# Nanobody design against chloramphenicol phosphotransferase

The target is bacterial chloramphenicol phosphotransferase.

Target sequence: MSGRLILVHGASSAGKSTLCRAAQRVLPAPFLYHSPDLYFRDALPPGWRDLRDGFFAAFHRTYRVFSEQGVDVISDYIIESPEAFAELTSELEGIDVFWVGLHTPLEMLEQRERARGDRPVGDARRDLETVHTFRAYDLDLDGTPPPDVNAHLLAESWQRRTGAQT

Starting nanobody, numbered sequentially like the target: QVQLQESGGGLVQAGGSLRLSCAASGSISSLTSVDWDRQAPGKQRELVATIFNYVPPRYADSVKGRFTISRDNAKNTVYLQMNSLKPEDTAVYYCNAYERFTETYGEQYWGQGTQVTVSS

In silico complex, binder last:
Amino acid sequence: MSGRLILVHGASSAGKSTLCRAAQRVLPAPFLYHSPDLYFRDALPPGWRDLRDGFFAAFHRTYRVFSEQGVDVISDYIIESPEAFAELTSELEGIDVFWVGLHTPLEMLEQRERARGDRPVGDARRDLETVHTFRAYDLDLDGTPPPDVNAHLLAESWQRRTGAQT
Amino acid sequence: QVQLQESGGGLVQAGGSLRLSCAASGSISSLTSVDWDRQAPGKQRELVATIFNYVPPRYADSVKGRFTISRDNAKNTVYLQMNSLKPEDTAVYYCNAYERFTETYGEQYWGQGTQVTVSS
Repeated sequence: MSGRLILVHGASSAGKSTLCRAAQRVLPAPFLYHSPDLYFRDALPPGWRDLRDGFFAAFHRTYRVFSEQGVDVISDYIIESPEAFAELTSELEGIDVFWVGLHTPLEMLEQRERARGDRPVGDARRDLETVHTFRAYDLDLDGTPPPDVNAHLLAESWQRRTGAQT
Repeated sequence: QVQLQESGGGLVQAGGSLRLSCAASGSISSLTSVDWDRQAPGKQRELVATIFNYVPPRYADSVKGRFTISRDNAKNTVYLQMNSLKPEDTAVYYCNAYERFTETYGEQYWGQGTQVTVSS
């Protein structure tokens, strides 16, 4: 059985990783959380910038590798350009992908950016001008409810989709 | 590591123009944003203009309509065209860039600055 992918997409600070983690607890099957951020916390070597393009090319291919081995994945990712979108969707060809858009209002995104205290502020404003333009989602979620509420909505919608195919 | 070098500063009379350049040691197409900031003596550094890859540039209100930020990817250079210069535009102008790699990780790169002096 091929592994399935739930891809949570939205602006920086939208709450995507929090939603993914909450969804893991309520989905009726185990879903592996997968994100580029897992590598950037603990795995970066000196000179990693020279590895950047190769890393992301390889990362995109991991979705296919997991699917071929029957591993269900939930992942959050920010698609920043039409070229990145084309590359990713090429690697996702043939995979059962459930696209989830997380729509968090700009004011809330900017409040979260300021609360973190890191520089620069402005990622979310840039993201909102592009990230939701690449495709329609299978599920659109409002980012203002608590993550547990959204996780249940996600799980219900996913089950309804897969149940209709039985 | 991206290194940034500003140039094009100097002395100019009020009403004049200057074009600042920010040359990068590598490709600027991977940079999420490139900013021009300025700092006048005894004042805090302020954002002047920002250029992005996929959205329109932004400007401080004090320079809107007078300054234009642009880039030439083939030359790995970002420009600040400064027209209708005023004495209050006198400052050290800094180029800095941000490169986002993931939602939670990015790097900033800083130039050393170029002096702009506008005489009355």

All structures and binding outcomes here are computed predictions, not laboratory measurements.

## The three binding loops

The starting binder has no reliable pose, so its contacts are unknown. Does changing its Ser33→Asp in CDR1 and Pro56→Phe in CDR2 strengthen its hold?

Result: No, predicted binding gets weaker. The variant has no reliable pose either, so contacts cannot explain why.

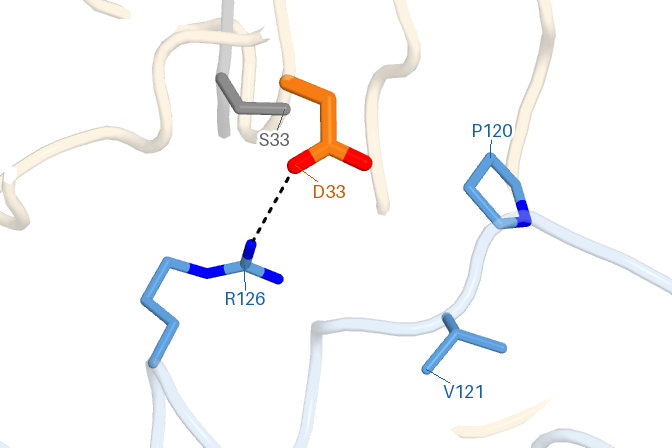
Ser33→Asp near the target's Pro120, Val121 and Arg126, with the old side chain gray, the new one orange and target residues blue. Only one of the repeated predictions is pictured each time, with dashes for its possible hydrogen bonds; the text goes by what most predictions agree on, which may be fewer bonds.

Do Arg100→Ile and Phe101→Tyr, in the starting binder's CDR3, leave the target bound more firmly?

Result: No, less firmly in the model. The pair removes a positive charge and adds a hydroxyl, but without a pose neither can be blamed.

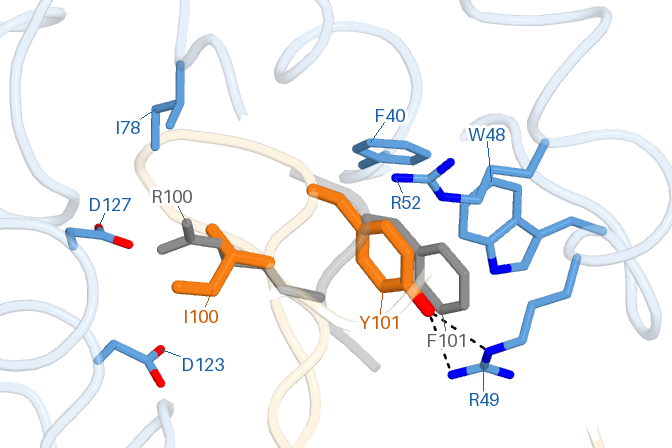
Arg100→Ile and Phe101→Tyr near the target's Phe40, Trp48, Asp123 and Asp127.

What is the likely effect of Tyr54→Phe in CDR2 and Glu103→Asp in CDR3, again on the starting binder?

Result: No real change is predicted. Both changes are conservative, and the pose remains uncertain.

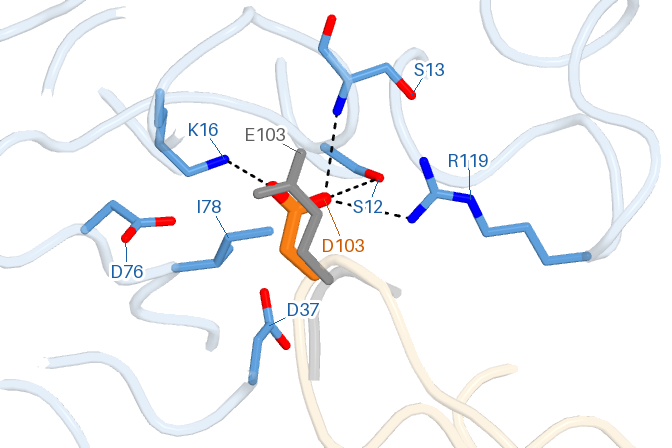
Glu103→Asp near the target's Ser13, Lys16 and Arg119.

The binder's Val55 in CDR2 and Gly106 in CDR3 likewise have no known partners. Do Val55→Gln and Gly106→Phe reduce its hold?

Result: No, the predicted hold becomes firmer, and this is now the best design so far. A pose emerges, with Gln55 against the target's Arg126 and Phe106 against its Asp118 and Arg119. Both larger side chains probably add contact surface, though their contributions cannot be separated.

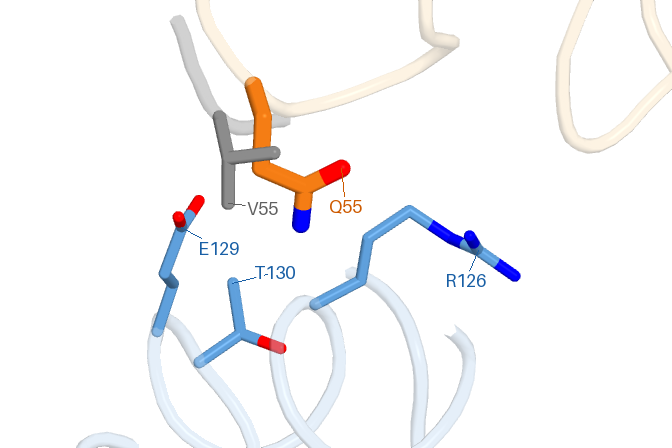
Val55→Gln near the target's Arg126, Glu129 and Thr130.

In that design, the backbone of the binder's Ser27 hydrogen-bonds to the target's Arg49, and the binder's Phe52 rests on the target's Arg126. Would Ser27→Trp and Phe52→Gln disrupt binding?

Result: No, modelled binding looks about the same, and the changes are not kept. Trp27 finds no lasting partner, while Gln52 touches Arg126 and hydrogen-bonds to it. Losses and gains may cancel.

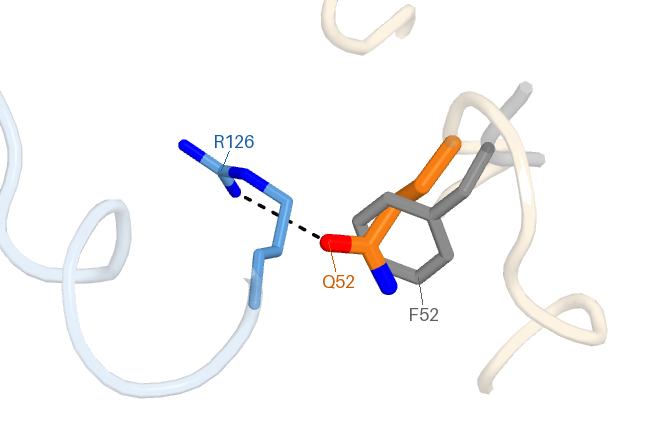
Phe52→Gln beside the target's Arg126.

## CDR3 and its neighbors

The binder's Tyr98 lies against the target's Pro120 and Asp123, hydrogen-bonding to the latter. The binder's Arg100 forms salt bridges with the target's Glu80, Asp123 and Asp127. Do Tyr98→Asn and Arg100→Leu affect binding?

Result: They seem to: predicted binding weakens greatly, and no reliable pose remains. Leucine cannot pair with the acidic cluster and asparagine offers less surface than tyrosine, so either could be responsible.

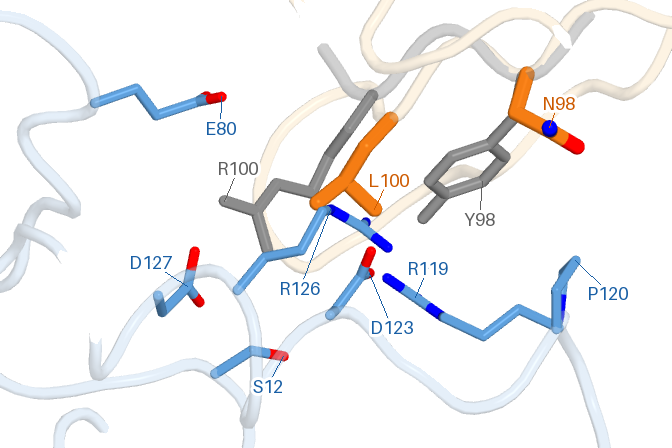
Arg100→Leu and Tyr98→Asn, laid onto the earlier design's pose, near the target's Glu80, Pro120, Asp123 and Asp127.

The binder's Tyr54 touches the target's Glu80 and Ser81, beside the salt bridges of Arg100. Does pairing Tyr54→His with Arg100→Gly strengthen the hold?

Result: No, computed binding gets far weaker and the pose becomes uncertain. Losing the arginine's charge again is a plausible cause, although histidine may contribute.

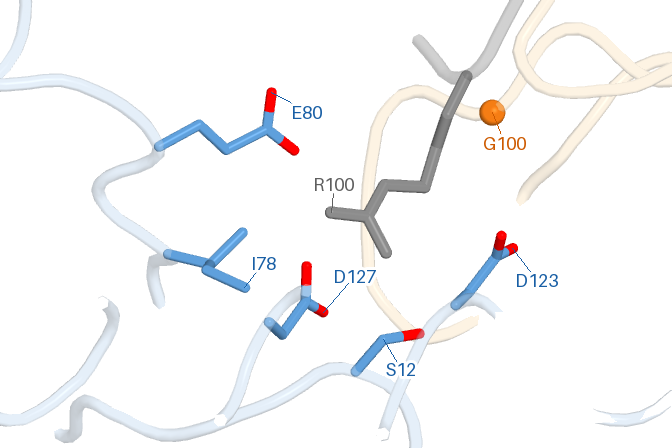
Arg100→Gly near the target's Glu80, Asp123 and Asp127.

The binder's Glu103 forms a salt bridge with the target's Lys16 and a hydrogen bond to its Ser13 backbone. The binder's Tyr105 leans on the target's Phe40 and Leu44. Do Glu103→Asn and Tyr105→Ile bind the target more firmly than the best design so far?

Result: No, far less firmly in the prediction, with no dependable pose. Asparagine is shorter and neutral, so it probably cannot replace the link to Lys16, and isoleucine lacks a ring to set against Phe40.

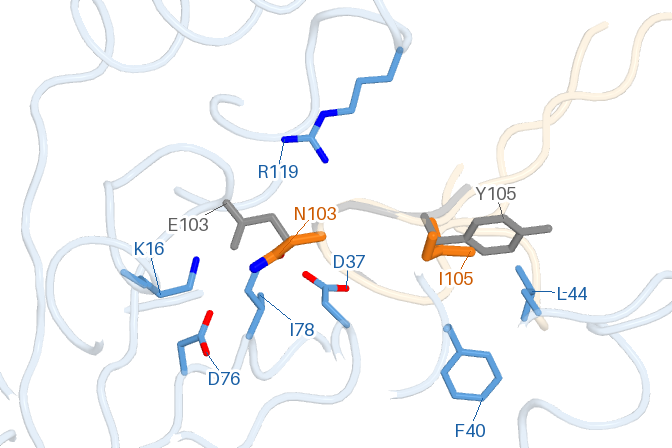
Glu103→Asn and Tyr105→Ile near the target's Lys16, Phe40 and Leu44.

What is the likely effect of Tyr54→Asn, at the contact with the target's Glu80 and Ser81, together with Tyr105→Phe, at the contact with its Phe40 and Leu44?

Result: Predicted binding hardly moves, and the changes are not kept. Asn54 only grazes Glu80, while Phe105 still meets Phe40 but loses Leu44. This suggests that position 54 can do without a ring and position 105 without a hydroxyl.

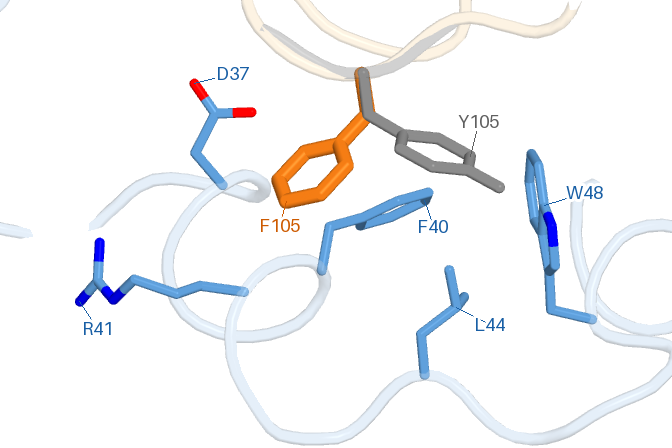
Tyr105→Phe near the target's Phe40, Leu44 and Trp48.

Do Tyr54→Lys, next to the target's Glu80, and Tyr98→Val, over its Pro120 and Asp123, reduce the binder's hold?

Result: Yes, the modelled hold is reduced, and the pose is uncertain. Valine is short and cannot hydrogen-bond to Asp123 through its side chain, which may explain the loss, though the lysine is not tested alone.

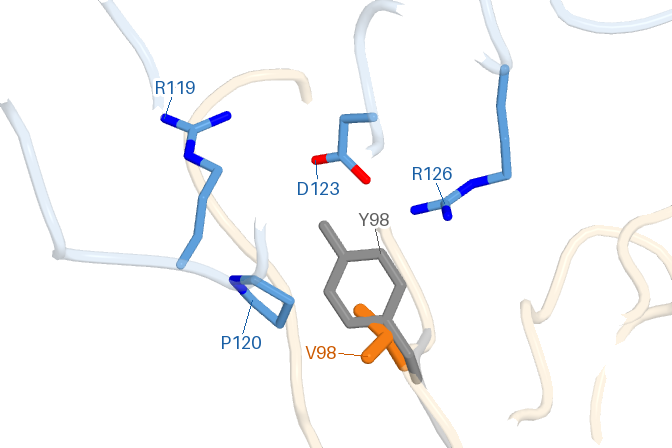
Tyr98→Val near the target's Pro120, Asp123 and Arg126.

The binder's Thr102 and Thr104 both hydrogen-bond to the target's Asp37, and Thr102 also nestles against its Pro36 and Phe40. Would Thr102→Arg and Thr104→Asp disrupt binding?

Result: Yes, predicted binding is severely disrupted, leaving no reliable pose. Arginine may be too bulky for this niche, and the new aspartate would be expected to repel Asp37.

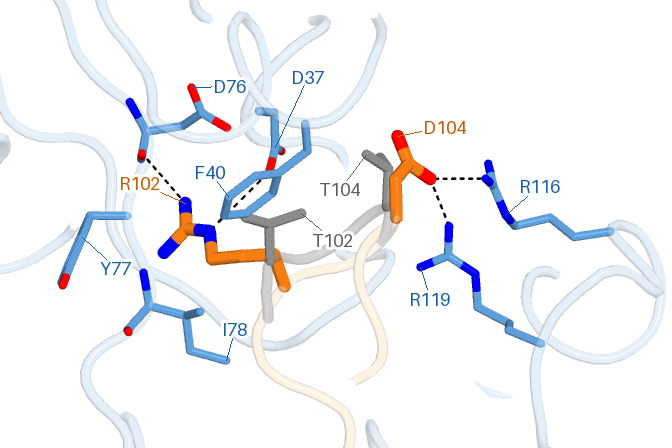
Thr102→Arg and Thr104→Asp near the target's Asp37, Phe40 and Arg119.

The binder's Ser30 hydrogen-bonds to the target's Arg49 and touches its Arg52. Does Ser30→His affect binding when combined with Tyr98→Asn at the Pro120 and Asp123 contact?

Result: It seems to: computed binding weakens and the pose is uncertain. Another loss involving Tyr98 hints that its ring matters, but histidine might also fit poorly beside the arginines.

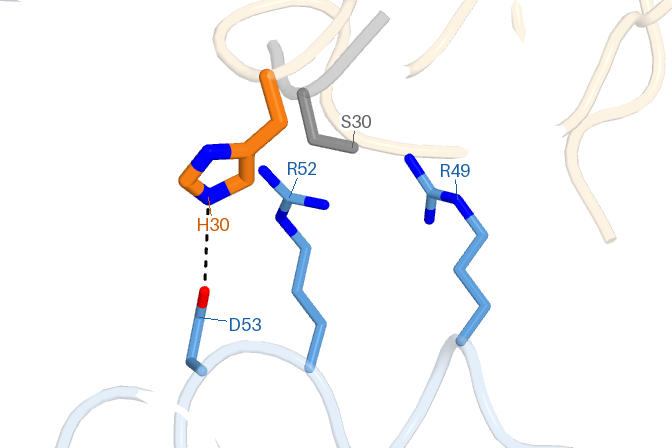
Ser30→His near the target's Arg49, Arg52 and Asp53.

## CDR2 and the helix around the target's Arg126

The binder's Phe52 rests on the target's Arg126, while its Pro56 has no lasting partner. Does making Phe52→Pro and Pro56→Ser strengthen the hold?

Result: Yes, predicted binding strengthens, making this the best design so far. Pro52 keeps the Arg126 contact, Ser56 hydrogen-bonds to the target's Glu129 through both side chain and backbone, and the binder's Gln55 gains a hydrogen bond to the target's Thr130. Serine offers a hydroxyl and a backbone NH that proline lacks, which may explain the gain, though Pro52 could also reshape the loop.

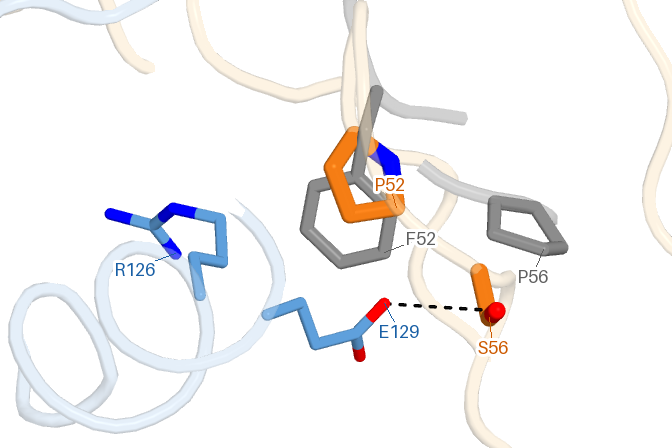
Phe52→Pro and Pro56→Ser beside the target's Arg126 and Glu129.

## Around the target's Lys16, Arg49 and Asp123

The binder's Ser30 now only brushes the target's Arg49, and its Glu103 still links to the target's Lys16 and Ser13. Do Ser30→Glu and Glu103→Trp leave the target bound more firmly?

Result: No, much less firmly in the model. Glu30 finds no steady partner. Trp103 touches the target's Pro36, Asp37, Phe56, Tyr77 and Ile78 but gives up the Lys16 and Ser13 links, and Gln55 loses Thr130. The added bulk apparently cannot make up for those polar contacts.

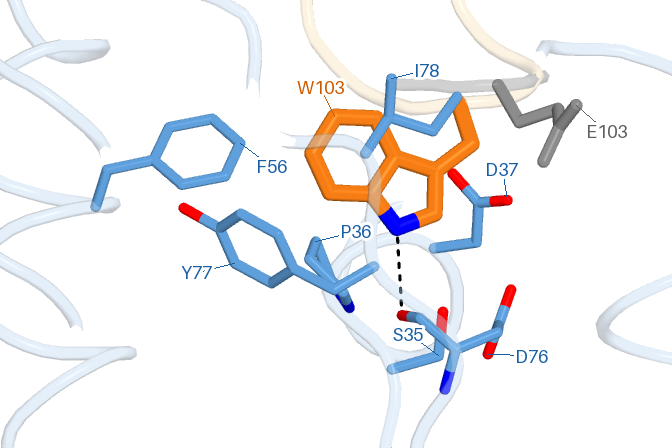
Glu103→Trp among the target's Pro36, Asp37, Phe56, Tyr77 and Ile78.

Neither Leu31 nor Pro57 of the binder touches the target consistently. What is the likely effect of Leu31→Phe and Pro57→Thr?

Result: A predicted gain in binding, so both join the best design so far. Phe31 only grazes the target's Arg49, Thr57 has no steady partner, and Gln55 loses a hydrogen bond to the target's Arg126 backbone. The contacts do not explain this gain.

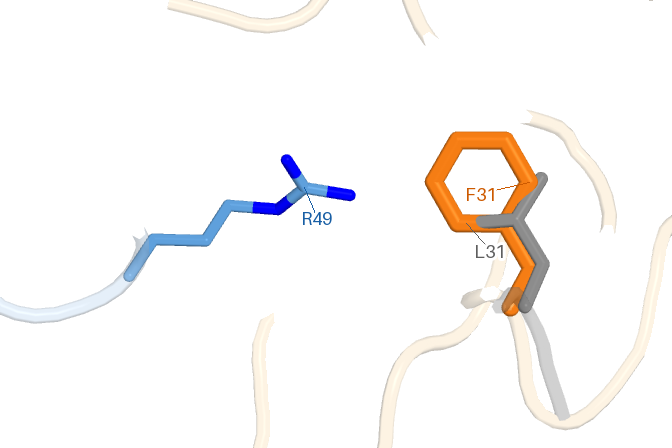
Leu31→Phe near the target's Arg49.

The binder's Phe31 skims the target's Arg49, while its Tyr98 covers the target's Pro120, Asp123 and Arg126. Do Phe31→Leu and Tyr98→Asp reduce the hold?

Result: Yes, the predicted hold is greatly reduced. Leu31 still skims Arg49, but Asp98 loses the ring's contacts and puts a negative charge beside Asp123. That repulsion is a likely cause, although undoing the change at position 31 may also cost something.

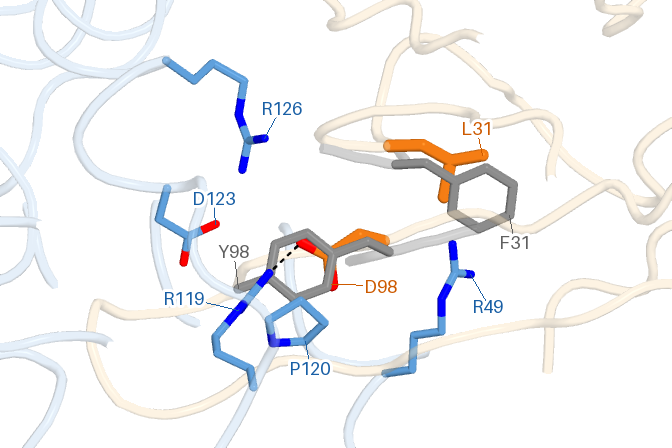
Tyr98→Asp and Phe31→Leu near the target's Arg49, Pro120, Asp123 and Arg126.

The binder's Ser30 now hydrogen-bonds to the target's Arg49 and Arg52, and its Arg100 still bridges the target's Glu80, Asp123 and Asp127. Would Ser30→Gly and Arg100→Lys disrupt binding?

Result: Yes, modelled binding falls sharply. Gly30 loses those hydrogen bonds. Lys100 keeps Glu80 and Asp127 and reaches the target's Ser12, but misses Asp123 and sits near the target's positive Arg119 and Arg126. Arginine's broad charged tip may suit this cluster better, though the glycine could share the blame.

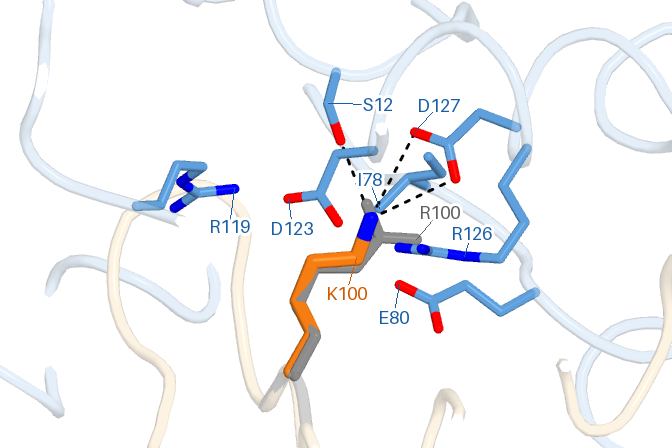
Arg100→Lys near the target's Glu80, Arg119, Asp123, Arg126 and Asp127.

## The whole interface

The best design overall carries Leu31→Phe, Phe52→Pro, Val55→Gln, Pro56→Ser, Pro57→Thr and Gly106→Phe. It is predicted to bind far better than the start, with moderate confidence in the interface.

Final sequence: QVQLQESGGGLVQAGGSLRLSCAASGSISSFTSVDWDRQAPGKQRELVATIPNYQSTRYADSVKGRFTISRDNAKNTVYLQMNSLKPEDTAVYYCNAYERFTETYFEQYWGQGTQVTVSS

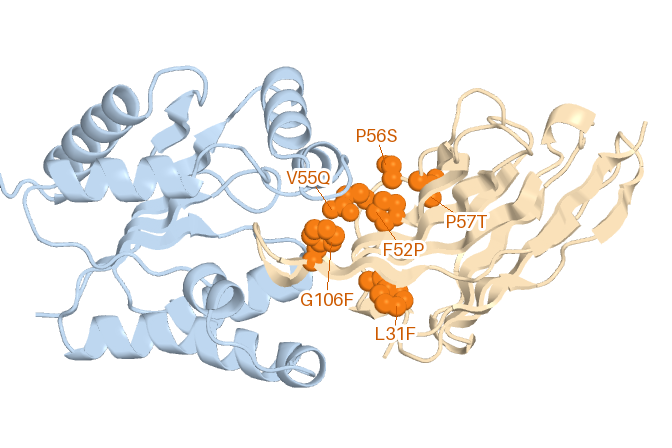
The final complex, with the target pale blue, the binder pale orange and side chains that differ from the start as orange spheres.

## What this target wants from a binder

The predictions favor an interface carried by CDR3, though paired changes leave each residue's role an inference. They favor Tyr98 over the target's Pro120 and Asp123, Arg100 in its acidic cluster, small hydrogen-bonding threonines at 102 and 104 beside its Asp37, and Glu103 reaching its Lys16. Aromatic rings suit binder positions 101 and 105, against the target's Phe40 and Trp48, and position 106, against its Asp118 to Pro120. The binder's Glu99, never varied, pairs with the target's Arg49 and Arg52.

Outside CDR3, the predictions favor Ser30 beside those same arginines and the polar Gln55 and Ser56 facing the target's Thr130 and Glu129. Binder positions 52 and 54 appear more tolerant. The predictions argue against placing acids beside the target's Asp37 or Asp123, putting bulk at binder positions 102 or 103, shrinking Tyr98, or replacing Arg100, even with lysine.